# Mutating a minibinder against an acidic helix and loop of divalent cation tolerance protein

How does a small protein hold on to a surface that water already solvates well? This site on divalent cation tolerance protein is a helix and the loop after it, where aspartate and glutamate side chains surround a modest patch of alanine and valine. A binder has to cover that patch while compensating the polar groups it strips of water.

Target sequence: MPTVYITTPSTASDELARTLVEERLAACVNRVPCESVYRWNGEVHDDEETILLAKTTADRYDDLVARVVELHPYDVPCIERFDESHVLGEYADWVENEVR

Starting minibinder: GLEEEVRAMSDSEKIRLATEYLIRVRRVKRLREEYGPEAVPEEYEELKAEVEAFVKIVRAIKEERPLSETVLSLVETLAEAFQ

The predicted pose of the binder on its target:
């Protein structure tokens, strides 16, 4: 059961998180404010962003990524997959049921 | 050729390829918005040809069998990208 790590401008975070849950691509999405430092076009930038932690299944992962790319304001969004070594069984069952 | 390769892909593989096309399309369009409609002319024309071919192939497959909703949504987005 992957957790998907996405960063996004904070202004886009509500719509993106809600859409992923409403369309059953994620069972839930945690939103965490963060400060980012990154290099873009030869310059270093300092921005406030939001981290989205989306709980989904292997079967829905590619659908989720496609949808995030469609909706995300950046050309190349940060989307990373973490495969947990262990997930509490009842929690994993709930996630599976919510993304059917 | 390309048609044979796409037909052999699973729905997940088609989603991944379509998503890569979408990323490339967004980049090219942003560059042309920033630097003018003649920015990256070779990249633009190559991408346009690749995307148009991919769209035609997926639409042909759609007439033969069901495809995932995600594949179809991405294909429609891609089809509109160069209009």
């Amino acid at each position: 059961m992957p957790t998907v790590y996405i960063t996004t401008p904070s202004t886009a975070s509500d719509e993106l998180a809600r859409t992923l849950v409403e369309e059953r691509l994620a069972a839930c999405v945690n939103r965490v404010p963060c400060e980012s430092v990154y290099r873009w076009n030869g310059e270093v930038h300092d921005d406030e962003e939001t981290i989205l932690l989306a709980k989904t299944t292997a079967d829905r992962y590619d659908d989720l990524v496609a949808r995030v790319v469609e909706l995300h304001p950046y050309d190349v969004p940060c989307i990373e997959r973490f495969d947990e070594s262990h997930v509490l069984g009842e929690y994993a069952d709930w996630v599976e049921n919510e993304v059917r | 050729g390309l048609e044979e390769e796409v037909r052999a892909m699973s729905d997940s593989e088609k989603i991944r390829l379509a998503t890569e096309y979408l990323i490339r399309v967004r980049r090219v369009k942003r560059l042309r918005e920033e630097y003018g409609p003649e920015a990256v002319p070779e990249e633009y024309e190559e991408l346009k040809a690749e995307v148009e071919a991919f769209v035609k192939i997926v639409r042909a497959i759609k007439e033969e069998r069901p495809l995932s909703e995600t594949v179809l949504s991405l294909v429609e987005t891609l089809a509109e990208a160069f209009q």

Every structure and binding outcome here is a computed prediction, with no experiment behind it.

The binder meets the site with its second and fourth helices. Helix 2 runs from target D62 past V69 to D75 in the loop, while helix 4 faces target D63, A66 and E70. Each mutant is built on, and compared with, the working design, meaning the best sequence so far. All mutations are in the binder.

## R27Y and L74N

R27 on helix 2 only grazes target D75, while L74 on helix 4 rests against target A66 and E70. The predicted effect of R27Y with L74N is unfavorable for binding, so the starting sequence stays.

The mutant cannot be placed reliably on the target, leaving its contacts unknown. Asparagine may give up useful nonpolar contact, or tyrosine may fit poorly beside the loop.

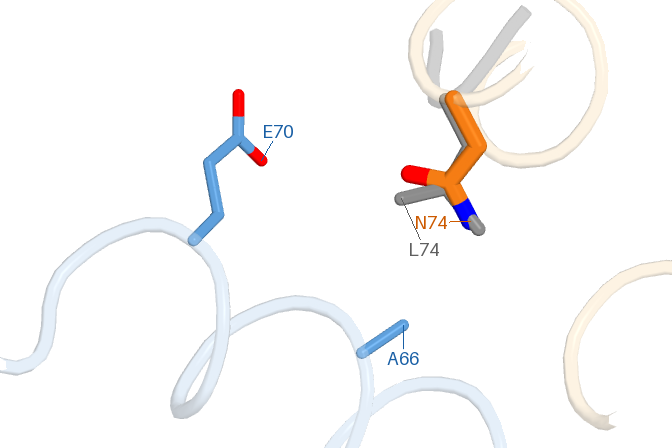
L74N beside target A66 and E70, with the old side chain in gray, the new one in orange and target residues in blue. Throughout, dashed lines are the polar contacts of just the one model drawn; the text counts only contacts that most of the models share.

## S12R and R16N

Both old residues engage target D62, S12 through a hydrogen bond and R16 through packing and a salt bridge. Modeled together, S12R and R16N appear to impair binding, and neither is kept.

No dependable complex emerges. One reading is that an arginine a helical turn away cannot stand in for R16, since a salt bridge depends on geometry as well as charge.

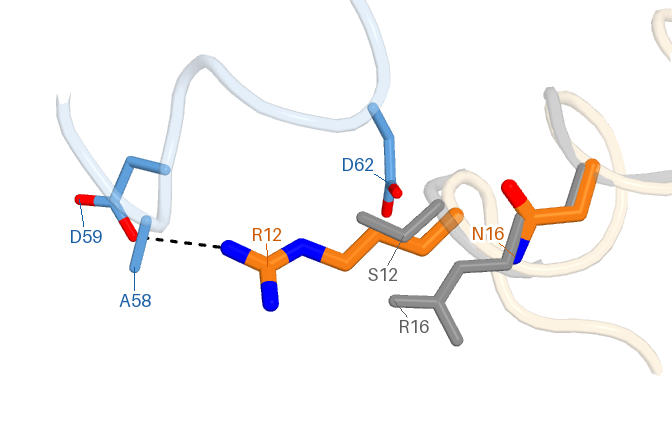
S12R and R16N with target A58, D59 and D62.

## R16Q and L74F

Here glutamine replaces the arginine paired with target D62, and phenylalanine replaces the leucine lying on target A66 and E70. Once both changes are made, the binder is predicted to hold the target more loosely, and the pair is dropped.

Its position on the target is uncertain. Glutamine lacks the charge to complement D62, and the rigid aromatic ring may crowd the target helix; either could be responsible.

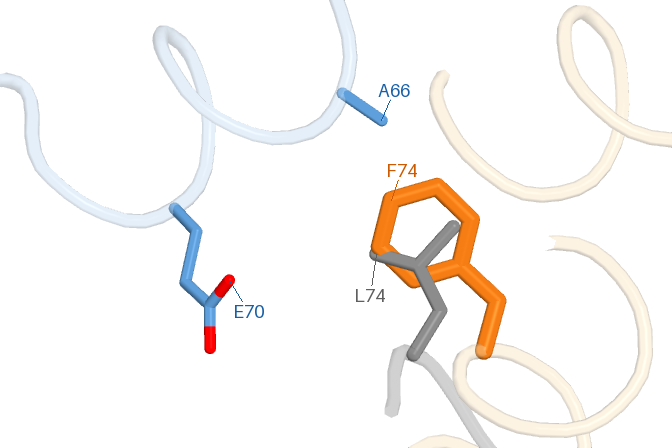
L74F with target A66 and E70.

## R27Y and T70I

R27 lightly touches target D75, and T70 sits against target D63 and hydrogen-bonds to it. The model says R27Y with T70I weakens the interface, so the working design is unchanged.

There is no trustworthy structure to inspect. Isoleucine keeps threonine's branched shape but has no hydroxyl to offer a carboxylate, a plausible cost that cannot be separated from the tyrosine's.

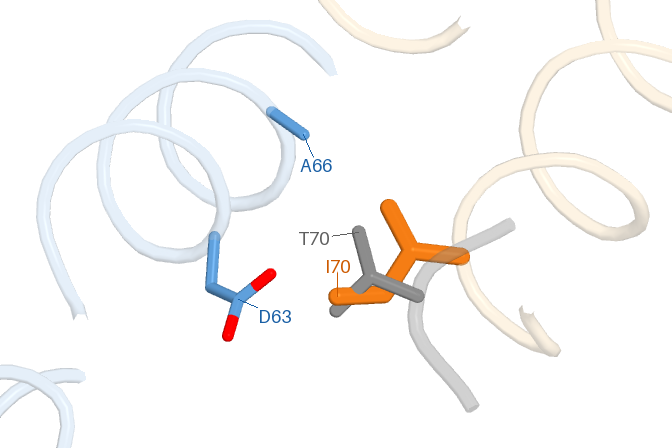
T70I with target D63 and A66.

## T19A and R30E

T19 contacts target V69, and R30 lies along target D75 in a salt bridge. With T19A and R30E installed, the design is expected to be an inferior binder, and it is set aside.

Its contacts are unresolved, but chemistry casts suspicion on both mutations. Alanine offers the valine less surface, and glutamate would turn attraction to D75 into repulsion.

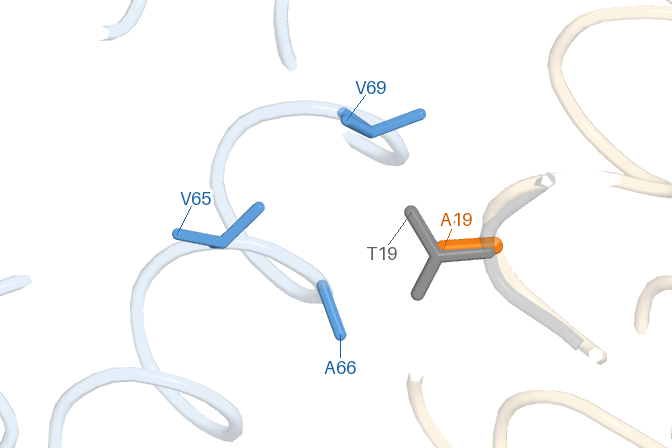
T19A, laid onto the working design's pose, with target V65, A66 and V69.

## I15V and I23R

These isoleucines lean on the target helix, I15 on D62 and I23 on V69. The computed effect of I15V with I23R is unfavorable, so both isoleucines remain.

The prediction settles on no clear binding mode. Valine removes just one carbon, whereas arginine brings a charge to a nonpolar contact. That makes I23R the likelier cause, although it is not tested alone.

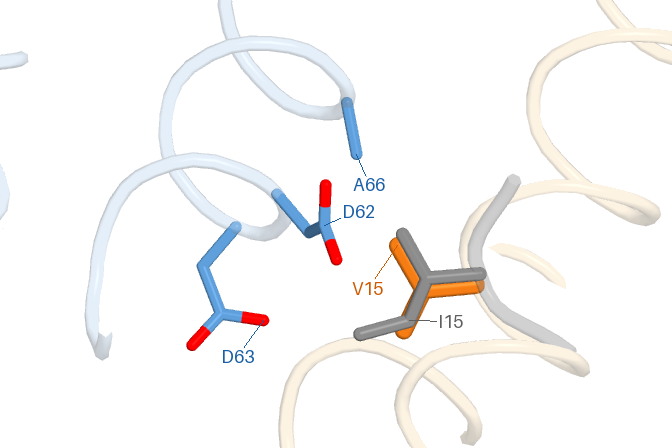
I15V with target D62, D63 and A66.

## R30A

This mutation cuts the arginine that bridges to target D75 back to a methyl group. As modeled, R30A appears to impair binding, and R30 is retained.

Even without a reliable complex, a single mutation ties the outcome to one position. The arginine probably matters for its charge pairing with D75, its packing there, or both.

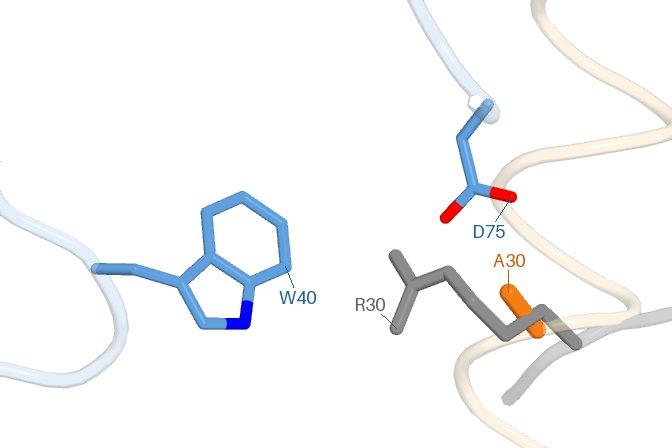
R30A with target W40 and D75.

## S73Y

S73 on helix 4 hydrogen-bonds to target E70. Once tyrosine takes its place, the binder is predicted to bind more loosely, so serine stays.

The tyrosine's contacts cannot be read with confidence. Both residues carry a hydroxyl, but tyrosine holds it at the far end of a bulky ring, where it may overshoot E70.

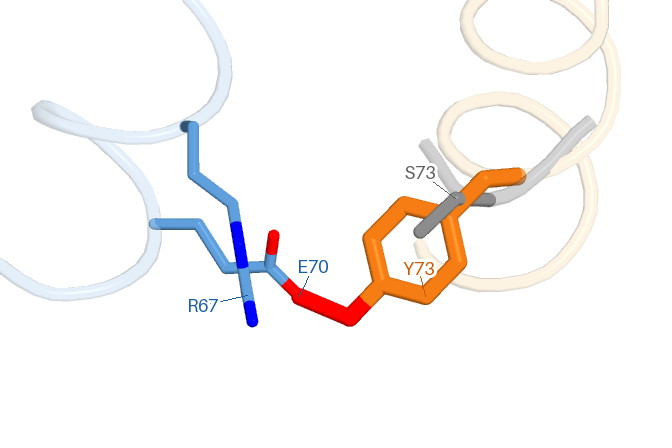
S73Y with target R67 and E70.

## R27N

R27, with its marginal contact to target D75, now changes alone to asparagine. According to the model, R27N weakens the interface, and it is not carried forward.

No firm placement is found, and so slight an original contact does little to explain the loss. Longer-range attraction between arginine and the acidic site may help in this sequence.

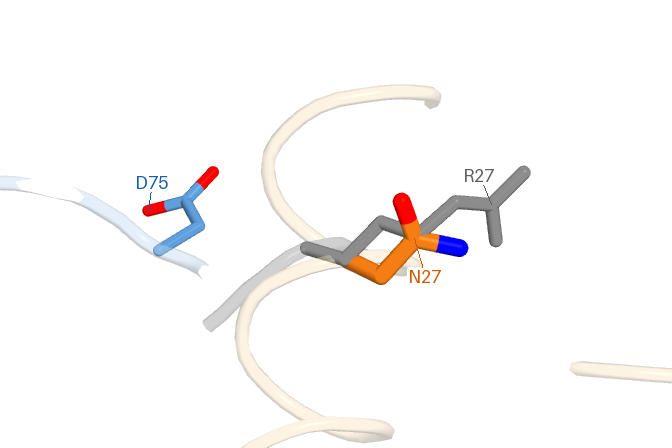
R27N with target D75.

## R30N and S73Y

This pair replaces the arginine that pairs with target D75 and the serine that bonds to target E70. With R30N and S73Y installed, the design is predicted to be a poorer binder, and both are discarded.

The bound arrangement is again uncertain. The result agrees with the single mutants, in which removing R30 and introducing Y73 each carry a cost.

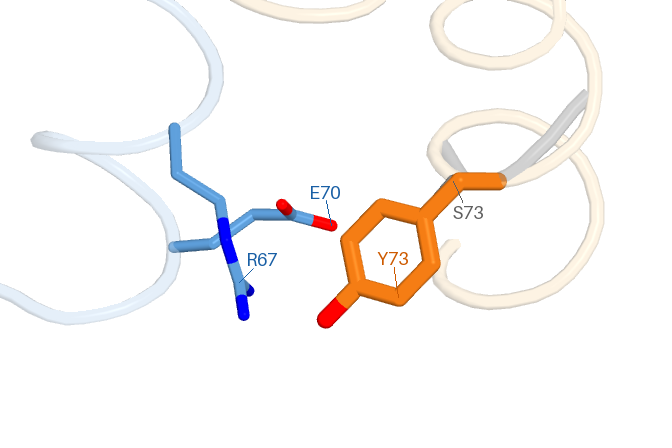
S73Y, laid onto the working design's pose, with target R67 and E70.

## R27G and L74Q

Glycine removes the side chain that brushes target D75, and glutamine replaces the leucine covering target A66 and E70. The predicted effect is roughly neutral for binding, and the starting sequence remains the working design.

G27 makes no consistent target contact, and Q74 only skims A66. Elsewhere, binder L22 loses contact with target V69 and E70, while binder R26 gains packing on V69 and loses its hydrogen bond to the backbone of target H72. These contacts do not explain why the mutant holds its ground, but neither R27 nor L74 appears indispensable.

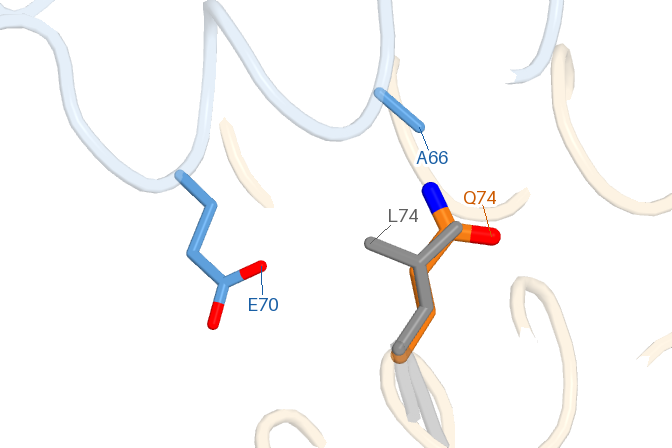
L74Q with target A66 and E70.

## R26K

R26 reaches the point where the target helix turns into the loop, hydrogen-bonding to the backbone of V69, H72 and Y74. The case modeled here is R26K, and it appears to enhance binding greatly. This mutant becomes the working design.

K26 keeps the same backbone bonds and also packs against target D75. The end of a helix exposes carbonyl oxygens that welcome a positive group, and lysine's compact ammonium may fit among them more easily than arginine's broad guanidinium, at least with the present neighbors. The visible change is small for so large a gain.

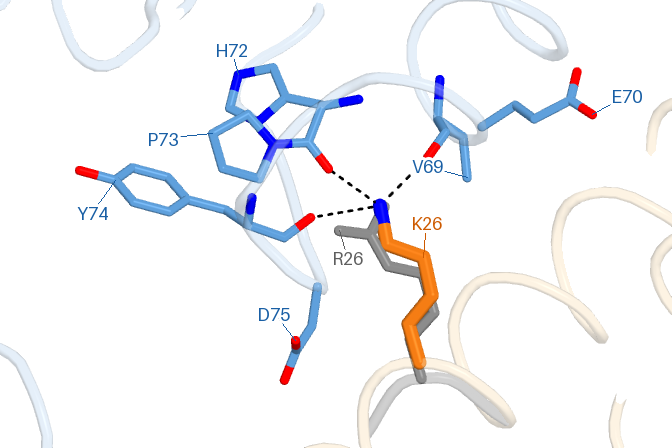
R26K with target V69, E70, H72, P73, Y74 and D75.

## K26W and T77H

K26 holds the target backbone and touches D75, while T77 on helix 4 hydrogen-bonds to target E70. Once K26W and T77H are introduced, the binder is predicted to bind far more loosely. The working design keeps K26 and T77.

No credible complex is produced. Tryptophan is large and uncharged, so it is unlikely to reproduce lysine's bonds to the clustered carbonyls. Histidine may add to the loss by disturbing the contact with E70.

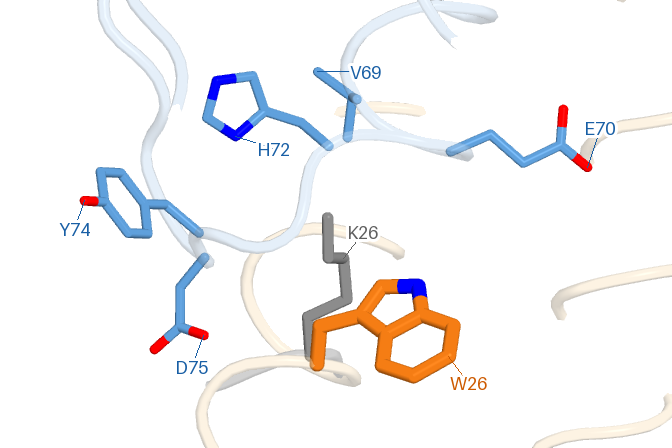
K26W, laid onto the working design's pose, with target V69, E70, H72, Y74 and D75.

## R27L and S73R

In the working design, R27 now rests on target D75, and S73 scarcely reaches target E70. The model says R27L with S73R strengthens the interface, and both join K26 in the working design.

L27 lies against target D75 and V76. R73 packs along E70 and forms a salt bridge with it, despite coming close to the like charge of target R67. Meanwhile, binder K26 loses its backbone bonds to target H72 and Y74, and binder R30 loses its packing on D75. The new ion pair and nonpolar contact presumably outweigh these costs, in unknown shares.

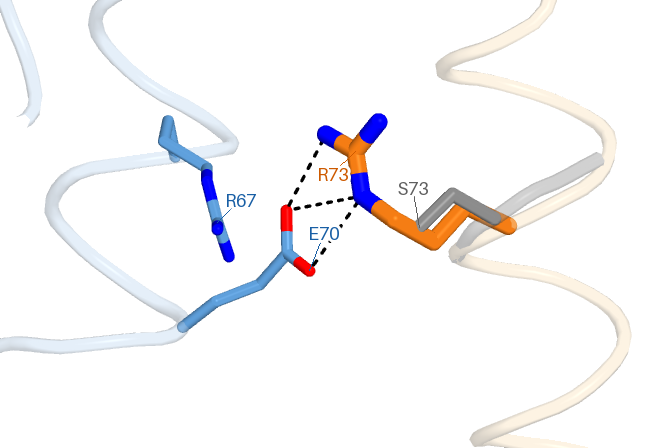
S73R with target R67 and E70.

## K26V

At this stage K26 bonds to the backbone of target V69 and contacts target D75. With K26V installed, the design is expected to be a far inferior binder, so lysine stays.

The mutant has no well-defined bound position. Valine is short, has no side-chain hydrogen-bond donor and is less at home in a helix. The loss suggests that position 26 needs reach and a positive, hydrogen-bonding tip.

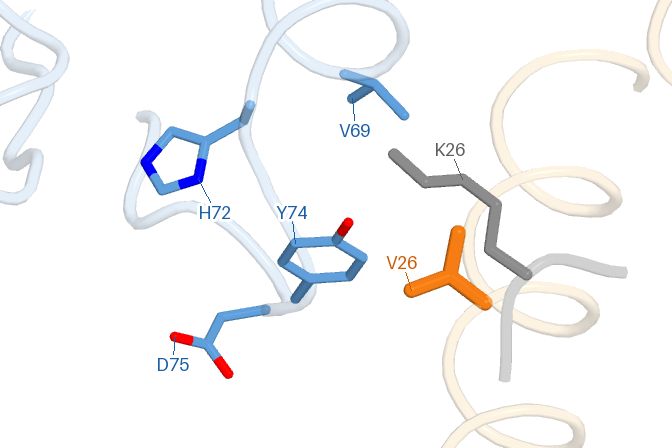
K26V with target V69, H72, Y74 and D75.

## K26R

The same lysine, touching target V69 and D75, now reverts to arginine. The computed effect of K26R is about neutral, and the working design retains K26.

R26 bonds to the V69 backbone and packs against V69 and D75, while binder L22 and T70 lose their packing on target E70 and D63, respectively. Lysine's large earlier advantage therefore seems to depend on context: with L27 and R73 present, either long, positive side chain serves.

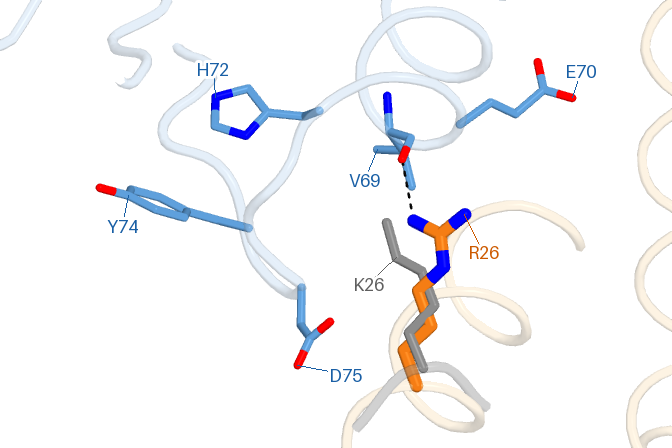
K26R with target V69, E70, H72, Y74 and D75.

## R73L

R73 lies along target E70 in a salt bridge, with target R67 nearby. When R73L is modeled, it appears to impair binding severely, and arginine is kept.

Leucine's contacts cannot be established. It would relieve any repulsion from R67 but forfeit the attraction to E70, which suggests that the attraction matters much more. Tyrosine, also bulky and uncharged, fares poorly here too.

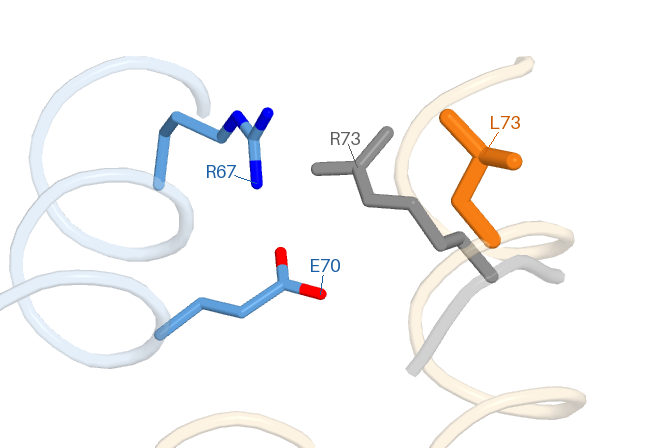
R73L with target R67 and E70.

## S12D and L27S

S12 hydrogen-bonds to target D62, and L27 covers target D75 and V76. Once S12D and L27S are in place, the binder is predicted to bind more tightly, and both enter the working design.

S27 trades leucine's packing for a hydrogen bond to D75. Binder K26 regains its backbone bonds to target H72 and Y74, and binder R30 packs against D75 again, so the smaller residue may let the helix sit better against the loop. D12 touches D62, bringing negative charges together, which does not explain a gain. It may help or merely be tolerated, as neither mutation is tested alone.

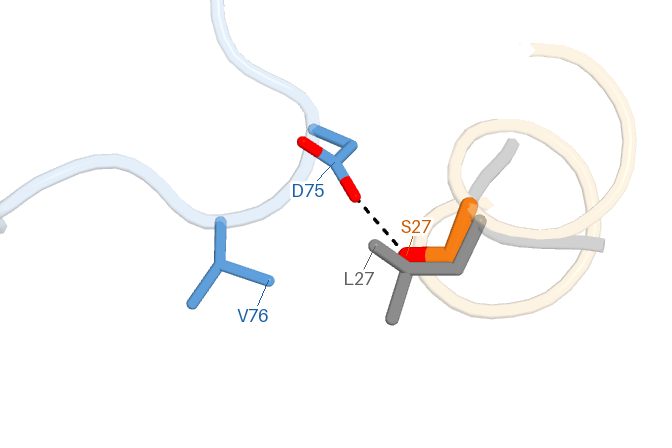
L27S with target D75 and V76.

## The design with S12D, R26K, R27S and S73R

This last working design is the best of the series. It is predicted to bind far better than the start, and its interface is modeled with confidence.

Final sequence: GLEEEVRAMSDDEKIRLATEYLIRVKSVKRLREEYGPEAVPEEYEELKAEVEAFVKIVRAIKEERPLSETVLRLVETLAEAFQ

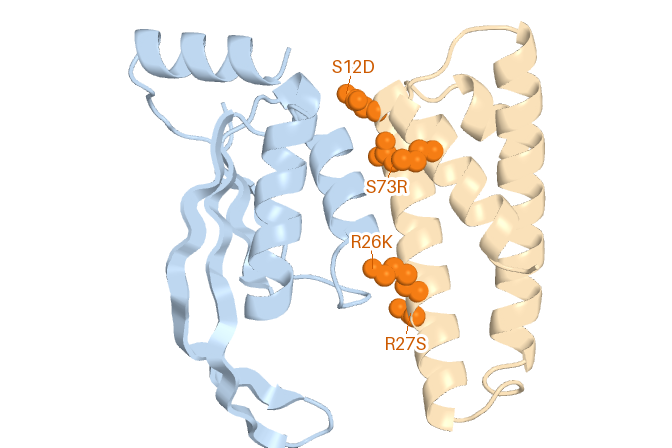
The whole final complex, with the target in pale blue, the binder in pale orange and the side chains that differ from the start as orange spheres.

## What this target wants from a binder

The predictions favor long, positive side chains at specific points. The strongest evidence is for binder position 26, where lysine, or in some contexts arginine, bonds to the backbone at the end of the target helix, and position 73, where arginine pairs with target E70. Binder R30 against target D75 is also supported by a single mutation, while the case for R16 against target D62 rests on double mutants.

Between these charges, the favored design covers target V69 with T19, L22 and I23, sets I15 against target D62 and L74 against target A66, and offers target D63 the hydroxyl of T70. Their individual worth is less certain. Position 27 accepts several kinds of residue depending on the accompanying mutations, with a small hydrogen-bonding serine in the best design.

The predictions argue against nonpolar residues at 26, bulky uncharged ones at 73 and loss of the arginine at 30. They give no support to adding positive charge indiscriminately, since the double mutants with arginine at 12 or 23 both fare worse. On this acidic site, they favor a positive group where it can reach a particular carboxylate or backbone carbonyl.